# Mutating a minibinder against a DsbD N-terminal domain protein

A binder at this site must pair with the polar backbone of an exposed strand while covering a surface that mixes nonpolar and charged side chains. The target is a thiol:disulfide interchange protein DsbD N-terminal domain-containing protein from Deinococcus, and the sequence shown may be one domain of it.

Target sequence: MIPALLLAATLGGAPSVPALTVSVRPPPGVGFNVRGPSLITVQAGTYRREFPLTGVPDPTYPDAFRAVRPLSVRLPARVRGPVTLHAHLFLCDRVSGVCTVQEHTRRVTLKAGTTVPVVLQLPAER

Starting binder: NPLEPRNYTIPPPSHPAYPLLVRLFALAFRVEDPEEKREIYRIIEEIREKYRDEIEELERKRRAQ

Here is the predicted structure of the unmutated complex.
């Protein structure tokens, strides 16, 4: 029987740098609903992983984060090429109090040894 | 198309339907089976239809910004 420690060492090197970073930028006045579990799903072939977004508190409006922190996504080194990002976002406008749930999809191409920056600029509604 | 929701206006956090809607959306995001996901979105639309007048007013406020 091969020892579990030896098998783990032969199967996995941890990547030292993130494959991509994701920044989500809502329109002015729009924050992230503190009671909604906003997340990014990363999909690349059979790889699928969910990454919750971490909010930055807004002391002037406790029901919404003023921002979410940029997400660093680490992927196995063998994962390259096209990746699909699905953003599932719970948002509230701080002035009007209007809340929404939004889905956004972005496709990006990974390159070996490079961190790909992704900025999701959310559109203003009209 | 219930499988590809883009942008849904929902009642504010003080509204009694809010916790249920948020939970249903969170569930729909995690469910991979298309039939189950479609059913969850159908329930979401039934709830939103129950509060149609409130949703339409909120839509007008959102569009006016």
């Amino acid at each position: 029987m091969i020892p579990a420690l030896l098998l783990a060492a032969t199967l996995g090197g941890a990547p030292s740098v993130p494959a991509l970073t994701v920044s989500v930028r809502p329109p002015p006045g729009v924050g992230f609903n503190v009671r909604g579990p906003s997340l990014i799903t990363v999909q690349a072939g059979t790889y699928r992983r969910e990454f919750p977004l971490t909010g930055v508190p807004d002391p002037t409006y406790p029901d919404a984060f003023r921002a979410v922190r940029p997400l660093s996504v680490r992927l196995p080194a063998r994962v390259r090429g096209p990746v699909t990002l699905h953003a599932h976002l719970f948002l509230c406008d701080r002035v009007s109090g209007v809340c929404t749930v939004q889905e956004h999809t972005r496709r990006v191409t990974l390159k070996a040894g490079t961190t790909v920056p992704v900025v999701l600029q959310l559109p203003a509604e009209r | 198309n219930p499988l590809e929701p883009r942008n849904y206006t929902i009642p504010p956090p003080s509204h009694p339907a809010y916790p249920l809607l948020v939970r249903l959306f969170a569930l729909a995001f995690r469910v991979e089976d298309p039939e189950e996901k479609r059913e969850i979105y159908r329930i979401i639309e039934e709830i939103r239809e129950k509060y149609r007048d409130e949703i339409e007013e909120l839509e007008r406020k959102r569009r006016a910004q």

The 65-residue binder has a short strand, which pairs with the target's backbone around Val101, and two helices. All structures here are modeled, and every effect on binding is predicted rather than measured. Each mutant is compared with the parent, the best design up to that point.

## 1. E4N and I10H

Binder Glu4, in a loop, only grazes target Glu103. Binder Ile10, just past the strand, forms a backbone hydrogen bond with target Cys99 and packs against Cys99, Thr100 and Val101.

The calculation strongly disfavors this mutant, which cannot be placed on the target with confidence. A polar ring may fit poorly where isoleucine sat, but the two mutations are not separated.

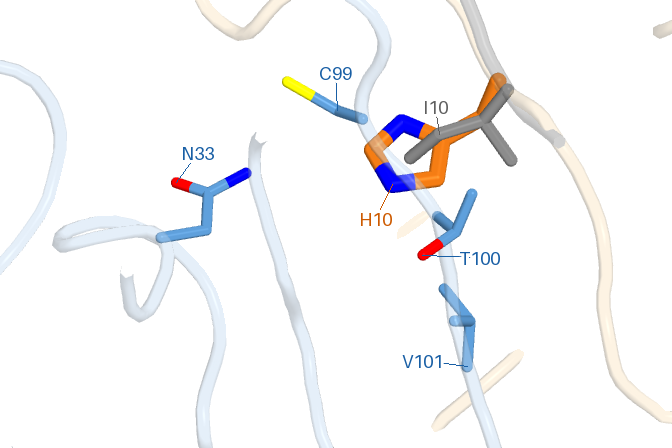
I10H beside target Asn33, Cys99, Thr100 and Val101, with the old side chain gray, the new one orange and target residues blue. Throughout, dashed lines are the polar contacts of just the one model drawn; the text follows the consensus of the predictions, so the two can differ.

## 2. T9M and V22F

Thr9, in the binder's strand, brushes target Val98, Cys99 and Thr100. Val22, in the first helix, rests against target Phe90.

This pair is heavily disfavored, and no reliable binding arrangement emerges. Methionine lacks the β-branching that suits a strand, and phenylalanine may crowd Phe90. Either could be responsible.

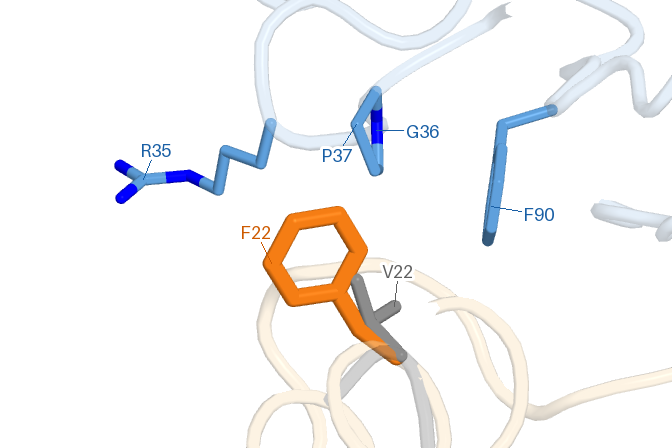
V22F with target Arg35, Gly36, Pro37 and Phe90.

## 3. N7D and E32Q

Asn7, in the binder's strand, lies against target Gln102 and hydrogen-bonds to Glu125. Glu32, in the loop between the helices, forms a salt bridge with target Arg48.

The calculation favors the mutant, and it becomes the parent. Asp7 hydrogen-bonds to Gln102 instead of Glu125, while Gln32 stays against Arg48 without the salt bridge. Binder Leu3 also gains contact with target Arg107. A carboxylate is a good acceptor for the glutamine amide, which may explain the gain, although this mutant cannot apportion the credit.

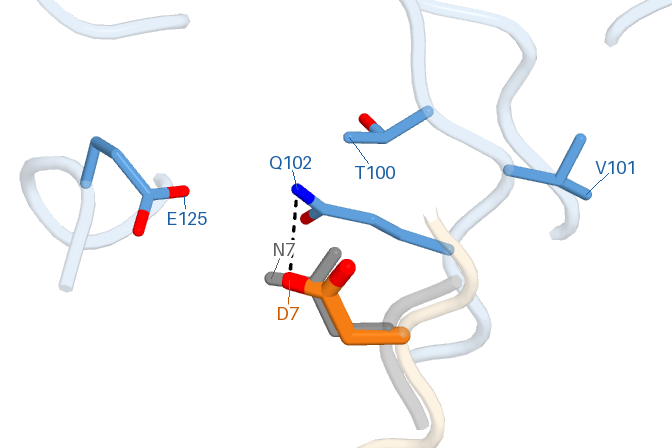
N7D with target Thr100, Val101, Gln102 and Glu125.

## 4. L3G

Leu3, near the binder's N-terminus, lies against target Arg107.

Glycine is neither favored nor disfavored, so the parent stays. Gly3 has no lasting target contact, which suggests that the peripheral contact with Arg107 adds little.

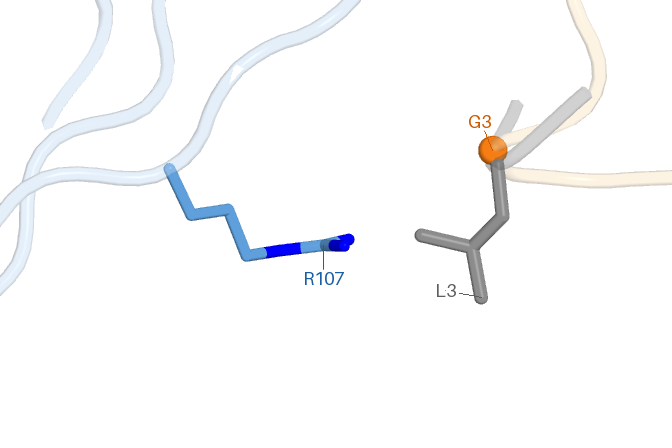
L3G with target Arg107.

## 5. D7S and F29Q

Binder Asp7 hydrogen-bonds to target Gln102. Phe29, in the first helix, contacts target His88, Phe90, Val101 and Glu103.

Together these mutations are strongly disfavored by the calculation. Ser7 only skims Gln102 and its neighbors. Gln29 hydrogen-bonds to target Thr41 and His88 and touches Leu39, but leaves Phe90 and Val101. The new polar contacts probably cannot replace aromatic packing, though the lost bond to Gln102 may also contribute.

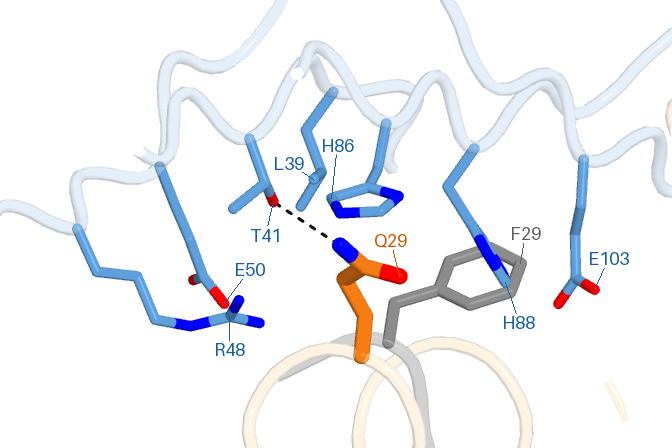
F29Q with target residues including Leu39, Thr41, His88 and Glu103.

## 6. I43K

Ile43, in the binder's second helix, makes no consistent contact with the target.

The calculation is indifferent to this mutation, and it is not kept. Lys43 also stays clear of the target, which probably explains why the added charge is tolerated.

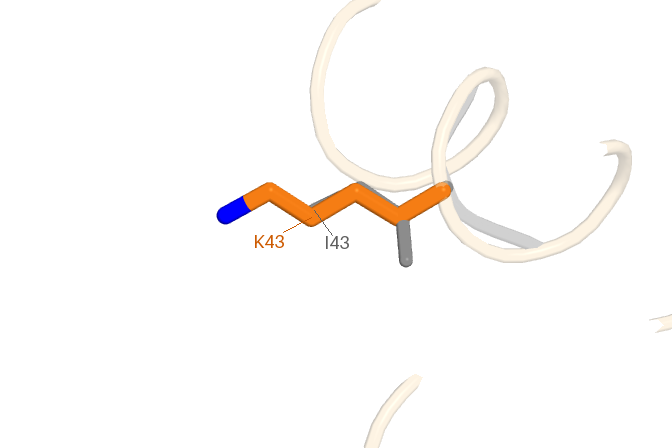
I43K, with no target residue close enough to be drawn.

## 7. L58I

Leu58, in the second helix, sits against target Val98.

Isoleucine is disfavored. It still touches Val98, but binder Lys61 loses its packing against target Ser96 and Val98. Branching closer to the backbone suits a helix less well and may shift this end of the binder.

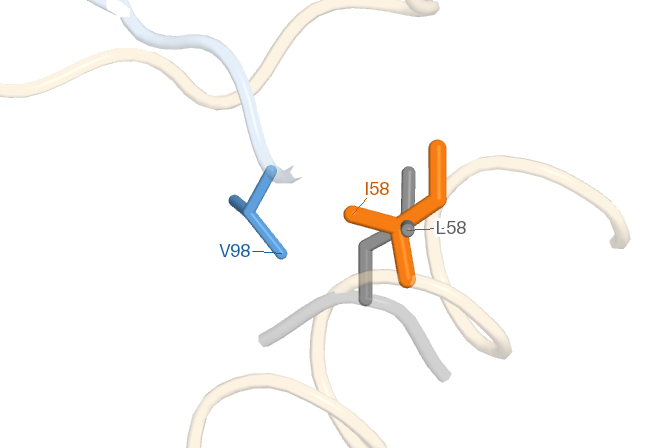
L58I with target Val98.

## 8. T9Q

Binder Thr9 has only glancing contact with target Val98, Cys99 and Thr100.

The calculation disfavors glutamine by a wide margin. Gln9 packs against Val98, while binder Asp7 loses its hydrogen bond to target Gln102. These changes hardly explain so large an effect. Both this mutant and the one carrying T9M introduce a long side chain without β-branching, so threonine may help hold the strand in its pairing conformation.

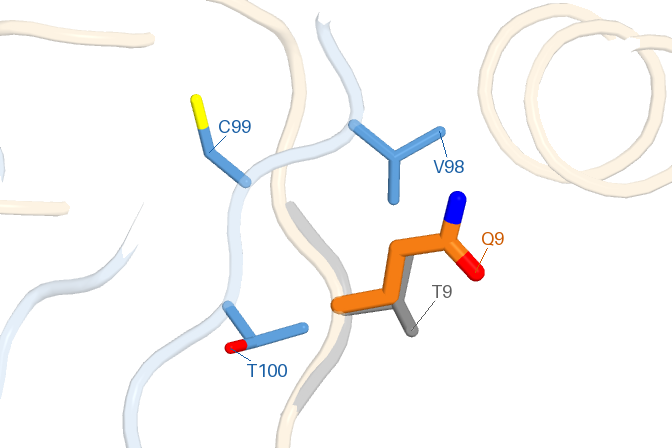
T9Q with target Val98, Cys99 and Thr100.

## 9. R62K and R63E

Near the end of the second helix, Arg62 lies across target Val98 and Thr100. Its neighbor Arg63 has no persistent target contact in this parent.

The double mutant is disfavored by the calculation. Lys62 keeps Val98 but loses Thr100, and Glu63 only just reaches target Arg126. Hydrogen bonds from binder Asp7 to target Gln102 and from binder Gln65 to target Asp93 also disappear. Lysine may cover less of the strand than arginine does, but R63E could share the blame.

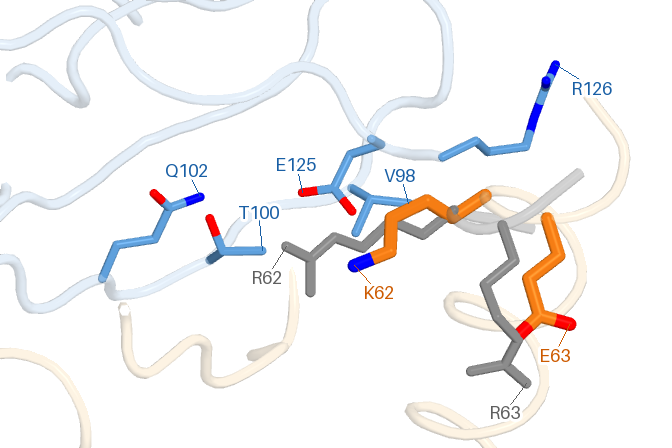
R62K and R63E with target Val98, Thr100, Gln102, Glu125 and Arg126.

## 10. R30D

Arg30, in the first helix, lies against target Glu50 and forms a salt bridge with it.

The calculation disfavors this charge reversal. Asp30 places its carboxylate near that of Glu50, so an attraction probably becomes a repulsion.

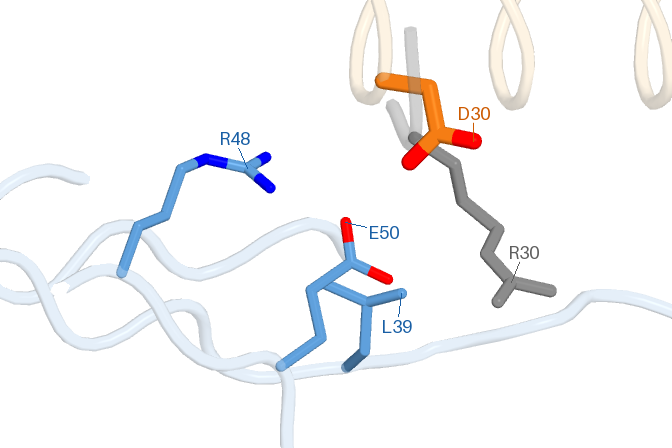
R30D with target Leu39, Arg48 and Glu50.

## 11. Y18H

Tyr18, early in the first helix, hydrogen-bonds to target Asn33 and contacts Arg35.

Histidine is favored by the calculation, and this mutant becomes the parent, carrying N7D and E32Q with it. His18 keeps the bond to Asn33 but packs against target Cys99 instead of Arg35. Binder Pro13 now touches Cys99 too. The smaller ring may let this region settle closer to the target strand while retaining its polar partner.

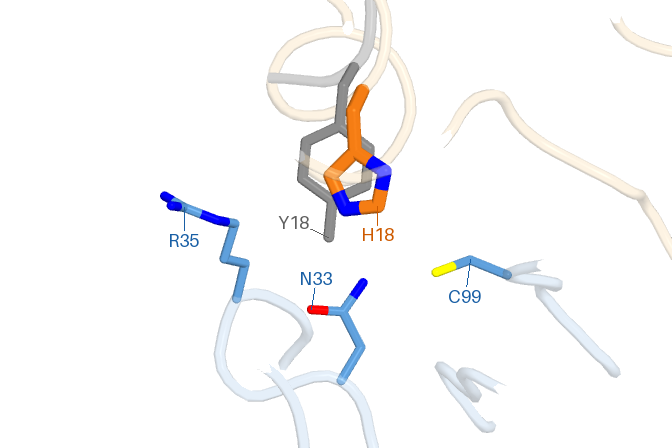
Y18H with target Asn33, Arg35 and Cys99.

## 12. Y41F

Tyr41, in the second helix, hydrogen-bonds to target Glu103.

Removing its hydroxyl makes no appreciable difference to the calculation, and the parent stands. Phe41 has no regular contact with the target. The bond may be worth little because water can satisfy the same polar groups.

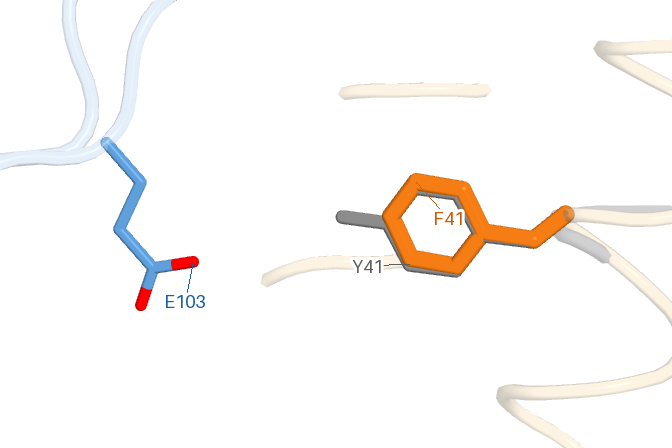
Y41F with target Glu103.

## 13. F25L and A26F

In the first helix, Phe25 covers target Phe90 and Val101, and Ala26 touches target Pro37.

The calculation disfavors moving the aromatic ring along the helix. Leu25 retains only Val101, while Phe26 reaches Pro37, Leu39 and Phe90. Binder Phe29 shifts from Phe90 and Val101 toward Leu39, and binder Asp7 loses its bond to target Gln102. The original pair of rings probably fits this patch better, though either mutation could cause the rearrangement.

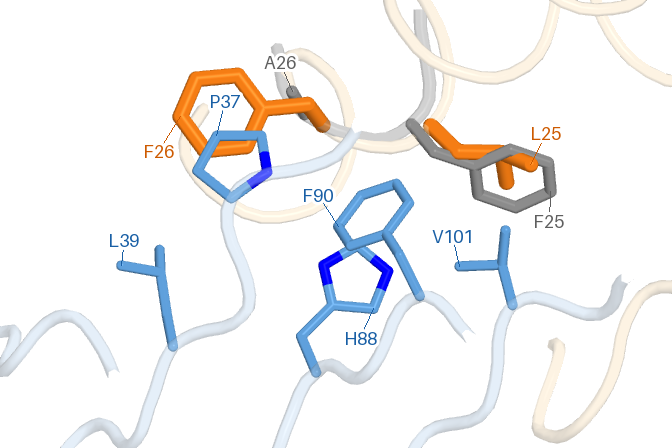
F25L and A26F with target Pro37, Leu39, His88, Phe90 and Val101.

## 14. Y8F and R62H

Binder Tyr8 pairs through its backbone with target Val101. In this parent, binder Arg62 contacts target Val98 and Thr100 and forms a salt bridge with Glu125.

This combination is disfavored. Phe8 preserves the backbone bond. His62 touches target Asp93 and Val98 but loses Thr100 and Glu125, and binder Lys61 lets go of target Ser96. Losing arginine's reach is a plausible cause, since lysine also lost Thr100, but neither replacement is tested alone.

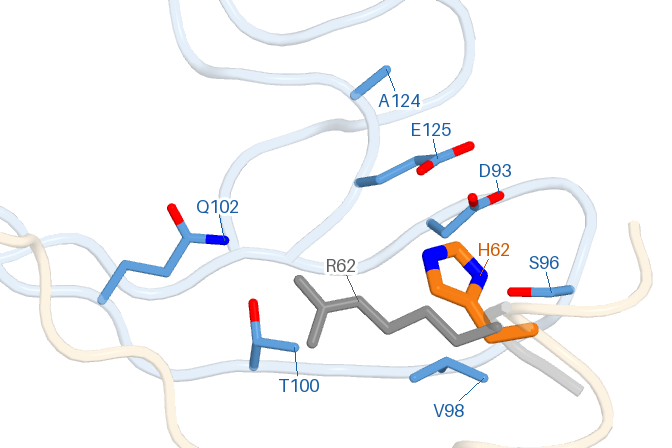
R62H with target residues including Asp93, Val98, Thr100 and Glu125.

## 15. Q32E

Binder Gln32 rests against target Arg48, and this mutation restores the starting residue.

The reversion is neither favored nor disfavored, so glutamine stays. Glu32 recovers the salt bridge, whose benefit may be offset by the cost of shedding water. This suggests that N7D supplied the gain in mutant 3, although the parent has since acquired His18.

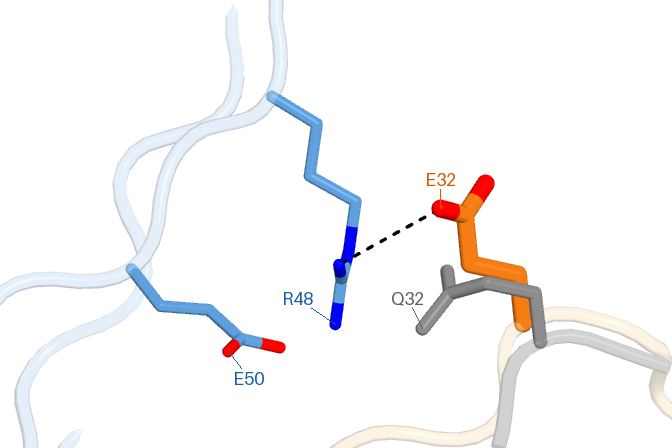
Q32E with target Arg48 and Glu50.

## 16. Q65D

Gln65, the binder's C-terminal residue, lightly touches target Asp93, Val95, Ser96 and Glu125.

The calculation shows no preference, and the mutation is not retained. Asp65 merely grazes target Ser96 and Arg126. The chain end is probably too loosely held for its side chain to matter much.

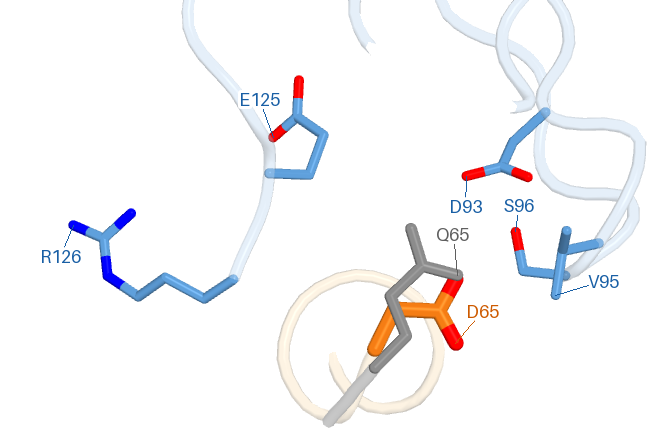
Q65D with target Asp93, Val95, Ser96, Glu125 and Arg126.

## 17. A26W

Ala26, in the first helix, contacts target Pro37.

Tryptophan comes out about level with alanine in the calculation, so the parent is unchanged. Trp26 touches Pro37 without gaining other partners. The position evidently has room for a large ring, which points toward F25L as the problem in mutant 13 without proving it.

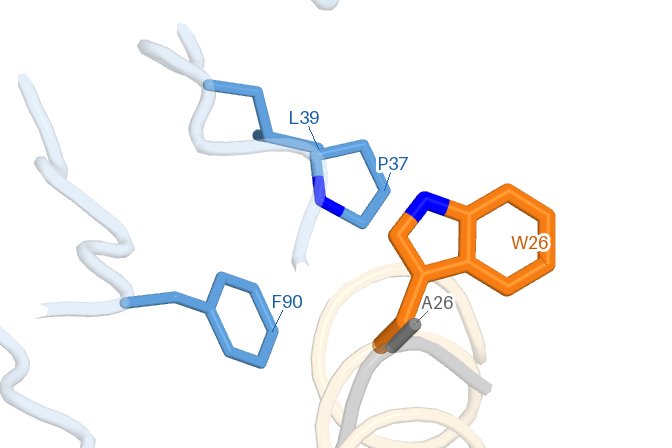
A26W with target Pro37, Leu39 and Phe90.

## 18. I10N

Binder Ile10 forms a backbone hydrogen bond with target Cys99 and packs against Cys99 and Val101.

Asparagine is strongly disfavored by the calculation. The backbone bond survives, but the side-chain packing is lost. Together with the mutant carrying I10H, this suggests that the position needs a nonpolar side chain to cover the target strand.

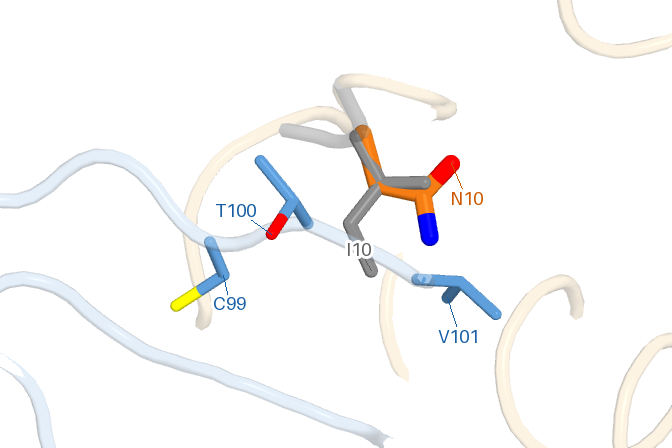
I10N with target Cys99, Thr100 and Val101.

## The best design and what the target wants

The best design is mutant 11, which carries N7D, Y18H and E32Q. The calculation favors it strongly over the starting binder and models its interface with confidence.

Final binder: NPLEPRDYTIPPPSHPAHPLLVRLFALAFRVQDPEEKREIYRIIEEIREKYRDEIEELERKRRAQ

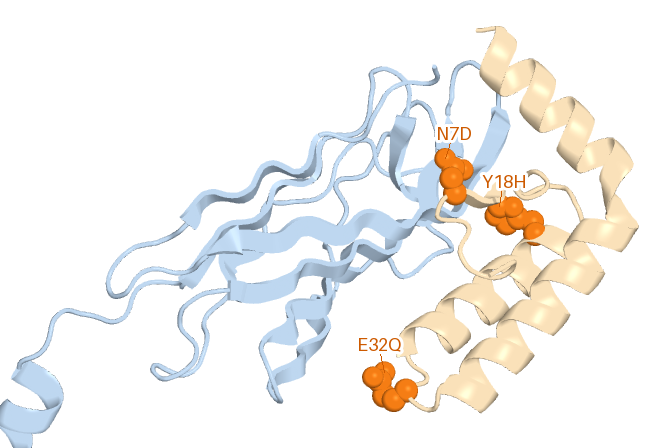
The final complex, with the target pale blue, the binder pale orange and side chains that differ from the start as orange spheres.

The predictions favor a binder whose Arg6, Tyr8 and Ile10 pair through their backbones with target Glu103, Val101 and Cys99. Along this stretch they favor nonpolar isoleucine at position 10, threonine at 9 and, less certainly, aspartate at 7 facing target Gln102. Histidine at 18 is preferred to tyrosine, and it links target Asn33 and Cys99.

Binder Val22, Phe25 and Phe29 cover the nonpolar patch around target Phe90 and Val101, while Leu58 and Arg62 lie over target Val98. The predictions support keeping all of them, although only Leu58 is tested alone. Positions 3, 26, 32, 41, 43 and 65 tolerate the single mutations tried, and neither extra bulk at 26 nor a salt bridge at 32 brings a predicted gain.

The predictions argue against polar side chains at position 10, long ones at 9, β-branching at 58 and a negative charge at 30 beside target Glu50. They also suggest caution in trading the aromatic packing of the first helix for new hydrogen bonds.